Biochemist: The target is an ANTAR domain-containing protein from Actinomycetes: MADTATIGILQERAVRHGETLSEQLQTALNSRVTIEQAKGVLAVTGGLSMNDAFTALRAYARSHNLMLGNVARALAERKLDPALLLPRRDHTS

The starting nanobody, numbered sequentially, is: QVQLVESGGGLVQAGGSLRLSCAASGITDSIDAMGWYRQAPGKERELVAGIRISTGSTYYADSVKGRFTISRDNAKNTVYLQMNSLKPEDTAVYYCAAIDKYDPYNAYWGQGTQVTVSS

Structure prediction before any mutation:
Amino acid sequence: MADTATIGILQERAVRHGETLSEQLQTALNSRVTIEQAKGVLAVTGGLSMNDAFTALRAYARSHNLMLGNVARALAERKLDPALLLPRRDHTS
Amino acid sequence: QVQLVESGGGLVQAGGSLRLSCAASGITDSIDAMGWYRQAPGKERELVAGIRISTGSTYYADSVKGRFTISRDNAKNTVYLQMNSLKPEDTAVYYCAAIDKYDPYNAYWGQGTQVTVSS
């Protein structure tokens, strides 16, 4: 399980109001790069395709009620153990 | 939760015009900004134009100001990019994104549509 204090801090830092339109749109673009980096970490660590890596990333974010970009940044910065996001080997679908 | 589909790309001669569309579907009630971006071969994706849904205010990159116009159709959750006076340097894959007002890091992206401007 991810460190709740670290996730909470990242979640709080990510919430911003009052940004100009251009700043908000640029932030969305910048976070895309971070998400691709996180997918790469998961793909290498877990032997996953990039599509499966994204699925794992999103599933973790959803299950912990976290913003996808914050989870991705934590993975890219090595503050979150990628093993926590990797799927178990079972046959449930 | 939100799916974006871009359309309207194609091949056009320099000086010509194209109109791109980005149709948003799904649970769209938290979307407060939409934007168009482009990525030319070998270059990084860049912001081109945007619109804030709540106010209708717009943004344009300097390279397209005066030539491109972003607009939207409230009834259909669709944004448009009218591209006039196209130049070969406008050649790129154009992407639409939608920004959740509660999580700007969790943008929704379309698949992209190719625009090719021949000299």

Structural biologist: All structures and outcomes here are computed predictions, not experimental measurements.

Biochemist: What happens with the binder mutations Arg52 to Leu in CDR2 and Tyr105 to Leu in CDR3?

Structural biologist: The pair is predicted to be harmful. Originally, Arg52 hydrogen-bonds to target Gln24 and lies against Leu21, while Tyr105 contacts target Thr27, Ser31 and Gly69. The variant cannot be placed reliably, and either mutation could be responsible.

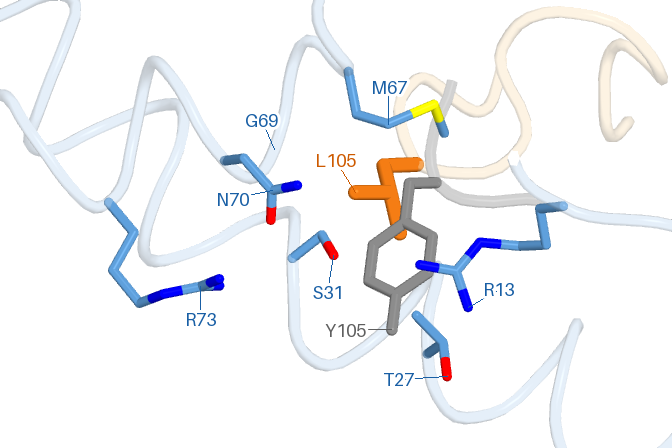
Tyr105 to Leu near target Thr27, Ser31 and Gly69, with the old side chain gray, the new one orange and target residues blue. Here and below, any dashes link polar atoms that lie close in one sampled model; the discussion ignores those that don't recur across predictions.

Biochemist: And Ala33 to Ile, in CDR1?

Structural biologist: The modelled interface improves, making this the parent sequence. Alanine only grazes target Leu21, Gln24 and Leu25, whereas isoleucine packs against them, probably filling space on this largely hydrophobic helix face. Nearby contacts shift: binder Arg52 leaves target Leu21, and Tyr59 reaches target Leu25.

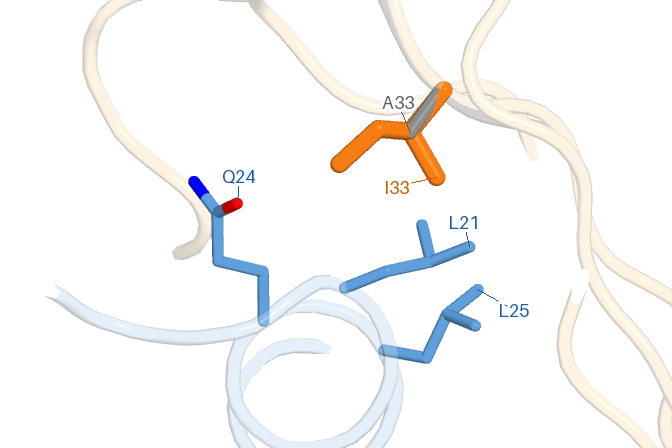
Ala33 to Ile, superimposed beside target Leu21, Gln24 and Leu25.

Biochemist: What about Ser57 to Thr in CDR2 with Tyr102 to Ser in CDR3?

Structural biologist: They are predicted to be harmless but no real help, so the parent sequence stays. Either residue at 57 just brushes target Leu21, and neither at 102 makes lasting contact.

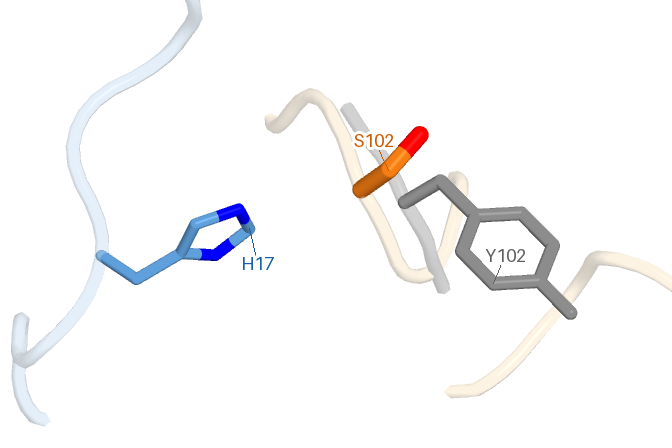
Tyr102 to Ser, with target His17.

Biochemist: Gly50 to Asp, in CDR2?

Structural biologist: That is a large predicted loss. Gly50 sits at the edge of target Leu21 and Leu25, and with aspartate no dependable pose emerges. A carboxylate probably crowds these leucines and is costly to bury.

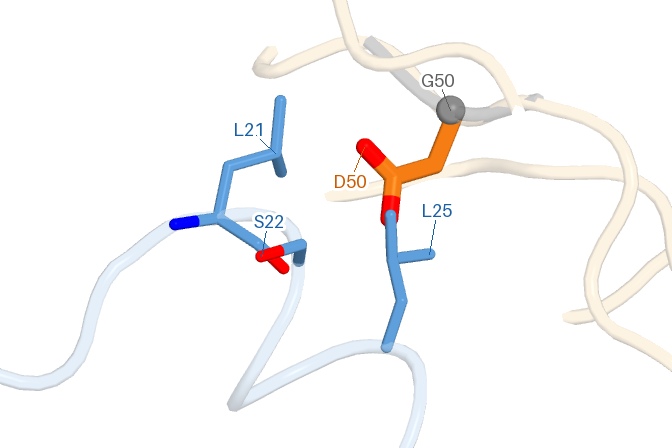
Gly50 to Asp, overlaid on the parent pose near target Leu21, Ser22 and Leu25.

Biochemist: How does Met34 to Arg in CDR1 fare with Tyr105 to His?

Structural biologist: This variant is predicted to bind better and becomes the parent sequence. Position 34 still only skims target Leu25, and histidine keeps tyrosine's contacts with target Thr27, Ser31, Leu68 and Gly69. Binder Gln1 gains a hydrogen bond to target Asn51, but the contacts don't reveal which mutation helps.

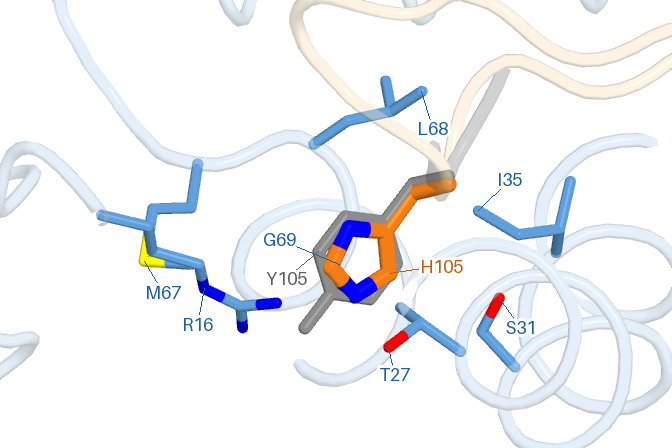
Tyr105 to His among target Thr27, Ser31, Leu68 and Gly69.

Biochemist: Suppose we combine Gly35 to Arg in CDR1 with His105 to Tyr and Tyr108 to Asn in CDR3?

Structural biologist: The modelled interface deteriorates sharply, leaving no trustworthy pose. Arginine may not fit where Gly35 approaches target Leu25. Asparagine also removes the Tyr108 side chain, which rests on target Phe54 and hydrogen-bonds to Arg58. The blame cannot be divided.

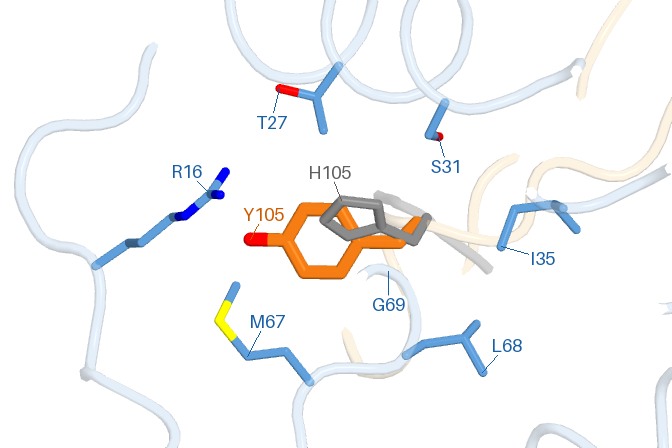
His105 to Tyr, overlaid on the parent pose near target Thr27, Ser31 and Leu68.

Biochemist: And Tyr102 to Ser alone?

Structural biologist: It is predicted to be neutral and is not kept. Neither side chain settles against the target, so this ring seems dispensable.

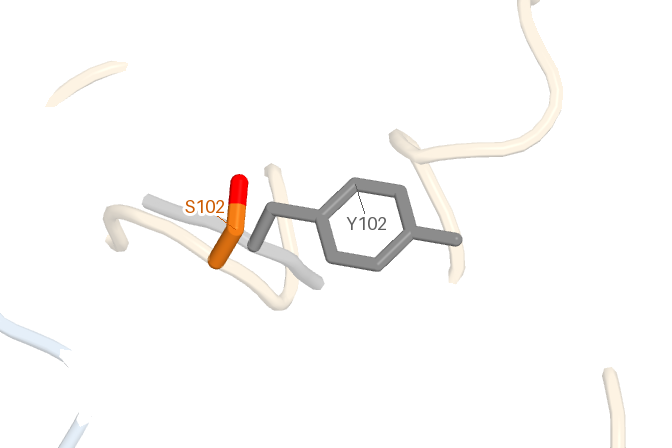
Tyr102 to Ser, with no target residue near enough to draw.

Biochemist: What of Ser30 to Glu in CDR1, Thr55 to Ser in CDR2 and Ile99 to Val in CDR3?

Structural biologist: Together they give a predicted gain and form the new parent sequence. Glu30 comes just within reach of target Arg62, a possibly favorable charge pairing, while position 55 stays out of contact. Val99 keeps isoleucine's packing on target Ala28 but gives up Leu25. These contacts don't clearly explain the gain.

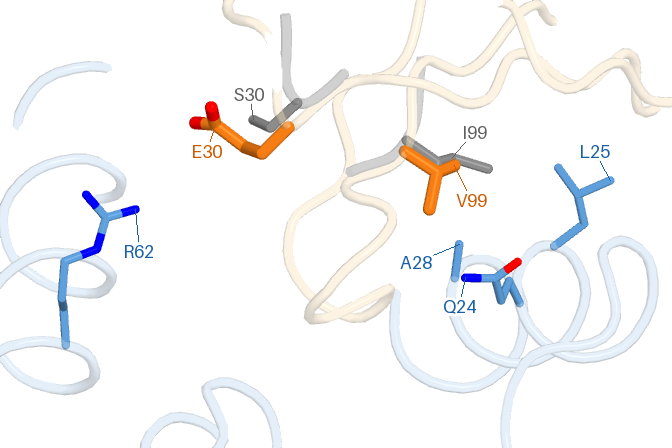
Ile99 to Val and Ser30 to Glu, with target Leu25, Ala28 and Arg62.

Biochemist: Arg52 to Leu by itself?

Structural biologist: The variant is predicted to bind far worse, and its placement is uncertain. Leucine cannot supply arginine's hydrogen bond to target Gln24, which suggests that this long polar side chain helps anchor the binder.

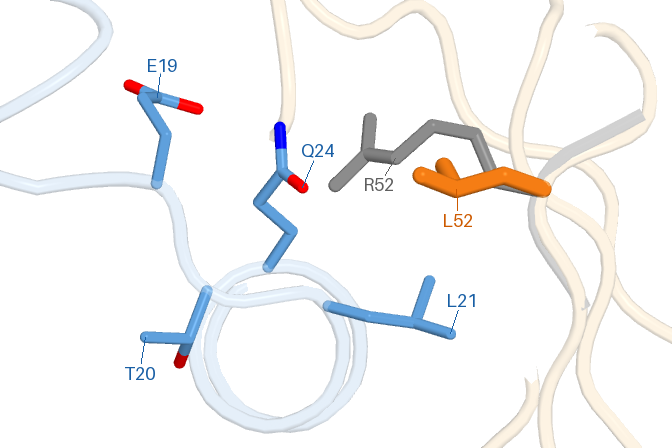
Arg52 to Leu, overlaid on the parent pose near target Leu21 and Gln24.

Biochemist: What about His105 to Tyr with its neighbor, Asn106 to Tyr?

Structural biologist: They are predicted to be very harmful. Tyr105 adds target Ile35 and a hydrogen bond to Arg73. Tyr106 keeps asparagine's contacts with target Arg58 and Leu68, adding Phe54 and a hydrogen bond to Arg58. The contacts don't account for the loss: more touching need not mean a better design.

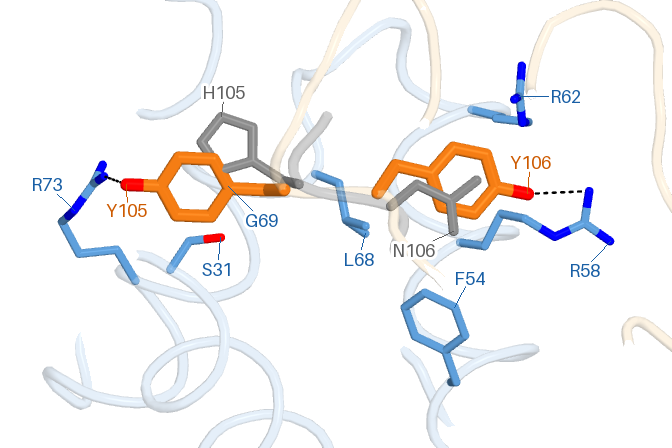
His105 to Tyr and Asn106 to Tyr, with target Phe54, Arg58, Leu68 and Arg73.

Biochemist: And reverting Arg34 to Met and His105 to Tyr?

Structural biologist: A large predicted loss follows. Position 34 remains marginal. Tyr105 reaches target Met67 as binder Asp103 loses it, and Lys101 loses its backbone hydrogen bond to target Gln24. The larger ring may unsettle CDR3, though Met34 could contribute.

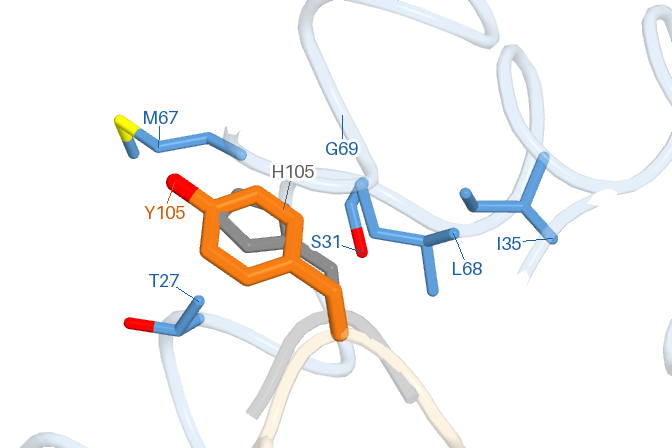
His105 to Tyr beside target Thr27, Ser31, Met67 and Leu68.

Biochemist: Val99 to Phe with Tyr108 to Phe?

Structural biologist: The modelled interface deteriorates badly. Phe99 spreads from target Ala28 onto Gln24 and Leu25, while Phe108 loses hold of target Phe54 and Arg58. Binder Asp103 also lets go of target Met67 and the Leu68 backbone. Crowding at 99, the missing hydroxyl at 108, or both could be responsible.

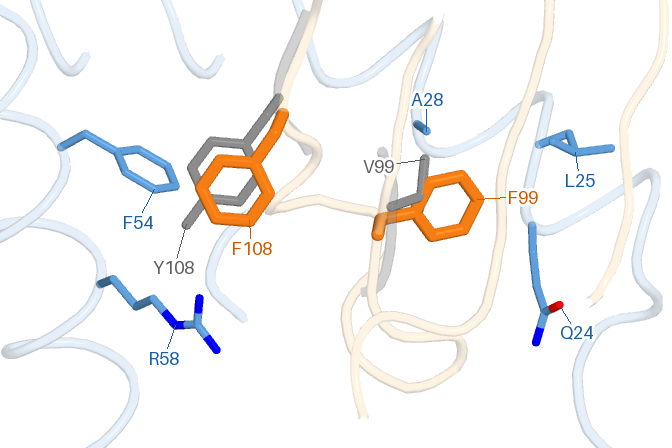
Val99 to Phe and Tyr108 to Phe, with target Leu25, Ala28, Phe54 and Arg58.

Biochemist: Within CDR3, what about Lys101 to Arg, Pro104 to Lys and His105 to Tyr?

Structural biologist: This combination is predicted to bind worse. Arg101 preserves the backbone bond to target Gln24, Lys104 adds a salt bridge to target Glu19, and Tyr105 adds target Met67. However, binder Asn106 leaves target Arg58 and Leu68, perhaps because the loop changes shape without its rigid proline.

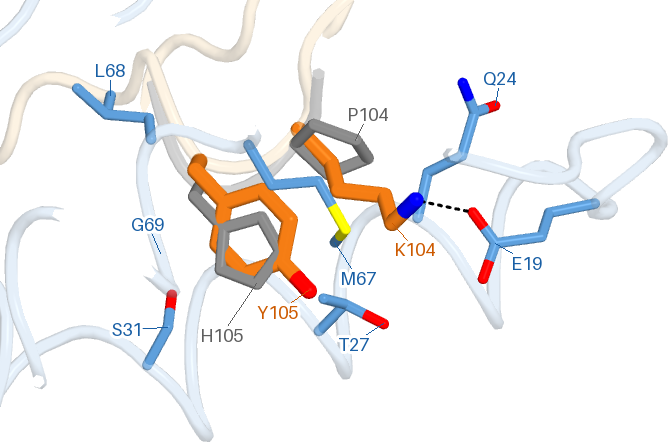
His105 to Tyr and Pro104 to Lys, with target Glu19, Gln24, Thr27 and Met67.

Biochemist: Glu30 to Ser with His105 to Tyr?

Structural biologist: It is a predicted loss. Serine gives up the faint contact with target Arg62, while tyrosine adds target Ile35. Every variant restoring Tyr105 has fared worse, which hints that histidine suits this site, but each carries other mutations.

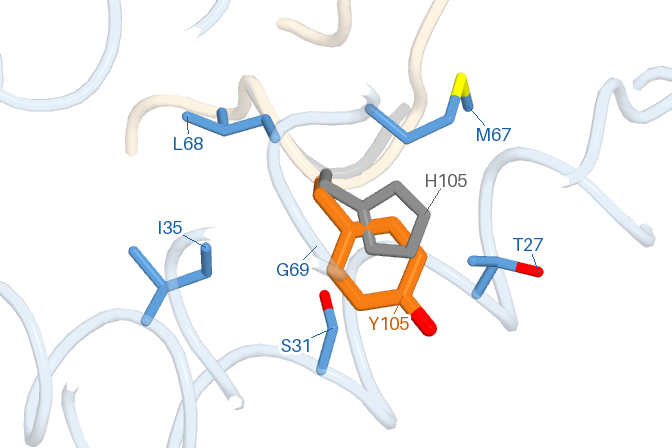
His105 to Tyr near target Thr27, Ser31 and Ile35.

Biochemist: How about Arg52 to His with Asn106 to Tyr?

Structural biologist: The pair is predicted to be strongly harmful. His52 lies against target Leu21 but lacks the bond to Gln24. Tyr106 hydrogen-bonds to target Arg58 while binder Tyr108 stops doing so, suggesting competition. A new salt bridge from binder Glu30 to that arginine apparently cannot compensate.

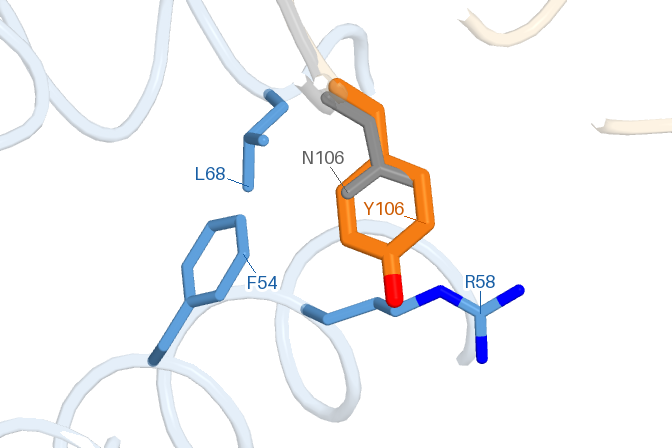
Asn106 to Tyr beside target Phe54, Arg58 and Leu68.

Biochemist: And Arg34 to Lys, Pro104 to Val and Tyr108 to Phe?

Structural biologist: The modelled interface deteriorates. Lys34 stays peripheral, and Val104 covers target Gln24 and Thr27 as proline does. Phe108 touches target Phe54 and Arg58 but cannot hydrogen-bond, and binder Lys101 loses its backbone bond to target Gln24. Those missing bonds may matter, though no mutation is isolated.

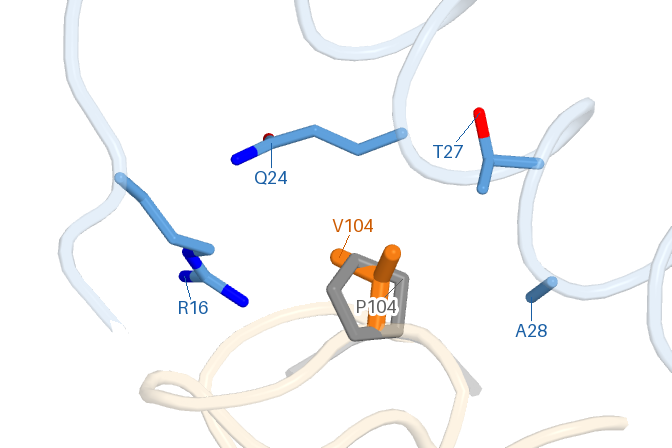
Pro104 to Val near target Gln24, Thr27 and Ala28.

Biochemist: Asn106 to Phe on its own?

Structural biologist: It is predicted to bind worse. The ring adds target Phe54 and Arg62 to asparagine's contacts, and binder Asp100 gains a salt bridge to target Arg62, so the contacts offer no explanation. Together with the Tyr106 variants, this suggests that aromatic bulk suits the position poorly.

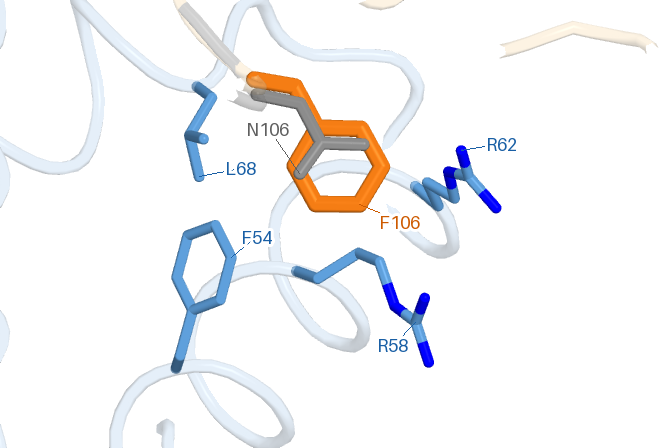
Asn106 to Phe among target Phe54, Arg58, Arg62 and Leu68.

Biochemist: What about Ile51 to Leu in CDR2 with His105 to Arg?

Structural biologist: The predicted loss is large. Position 51 hardly meets target Leu21 either way. Arg105 holds target Ser31 but abandons Thr27, Leu68 and Gly69, and approaches the target's positive Arg73. Binder Asp103 loses its contacts too, so charge repulsion may be displacing the loop.

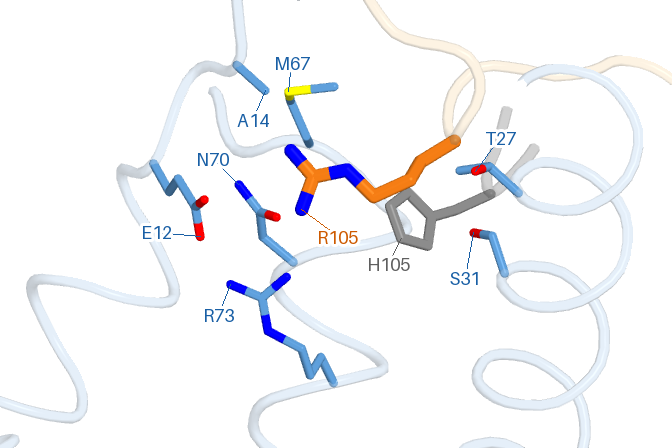
His105 to Arg with target Thr27, Ser31 and Arg73.

Biochemist: Which design comes out best overall?

Structural biologist: The parent sequence carrying Glu30, Ile33, Arg34, Ser55, Val99 and His105 is predicted to bind far better than the start, with a confidently modelled interface: QVQLVESGGGLVQAGGSLRLSCAASGITDEIDIRGWYRQAPGKERELVAGIRISSGSTYYADSVKGRFTISRDNAKNTVYLQMNSLKPEDTAVYYCAAVDKYDPHNAYWGQGTQVTVSS

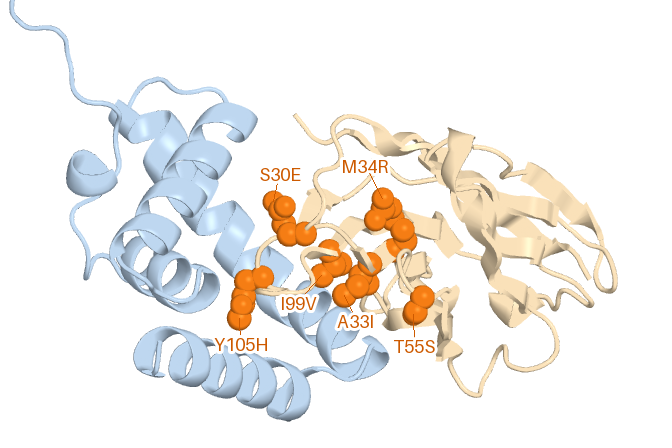
The final complex, with the target pale blue, the binder pale orange and the mutated side chains as orange spheres.

Biochemist: So what does this target want from a binder?

Structural biologist: The predictions favor hydrophobic cover along the target helix from Leu21 to Leu29. Binder Ile33, the only improvement isolated, provides it alongside Tyr59, Val99 and framework Tyr37, Leu47 and Trp109. They also favor polar anchors: Arg52 and the Lys101 backbone on target Gln24, Asp103 on the target Leu68 backbone, and Tyr108 on target Arg58. Compact Pro104, His105 and Asn106 appear to suit the surface spanning target Thr27 to Leu68, while position 102 tolerates change.

They disfavor replacing Arg52, aspartate at 50 and aromatic rings at 106. Less certainly, because those mutations come in combination, they argue against arginine at 35, phenylalanine at 99, tyrosine or arginine at 105, and removing the Tyr108 hydroxyl.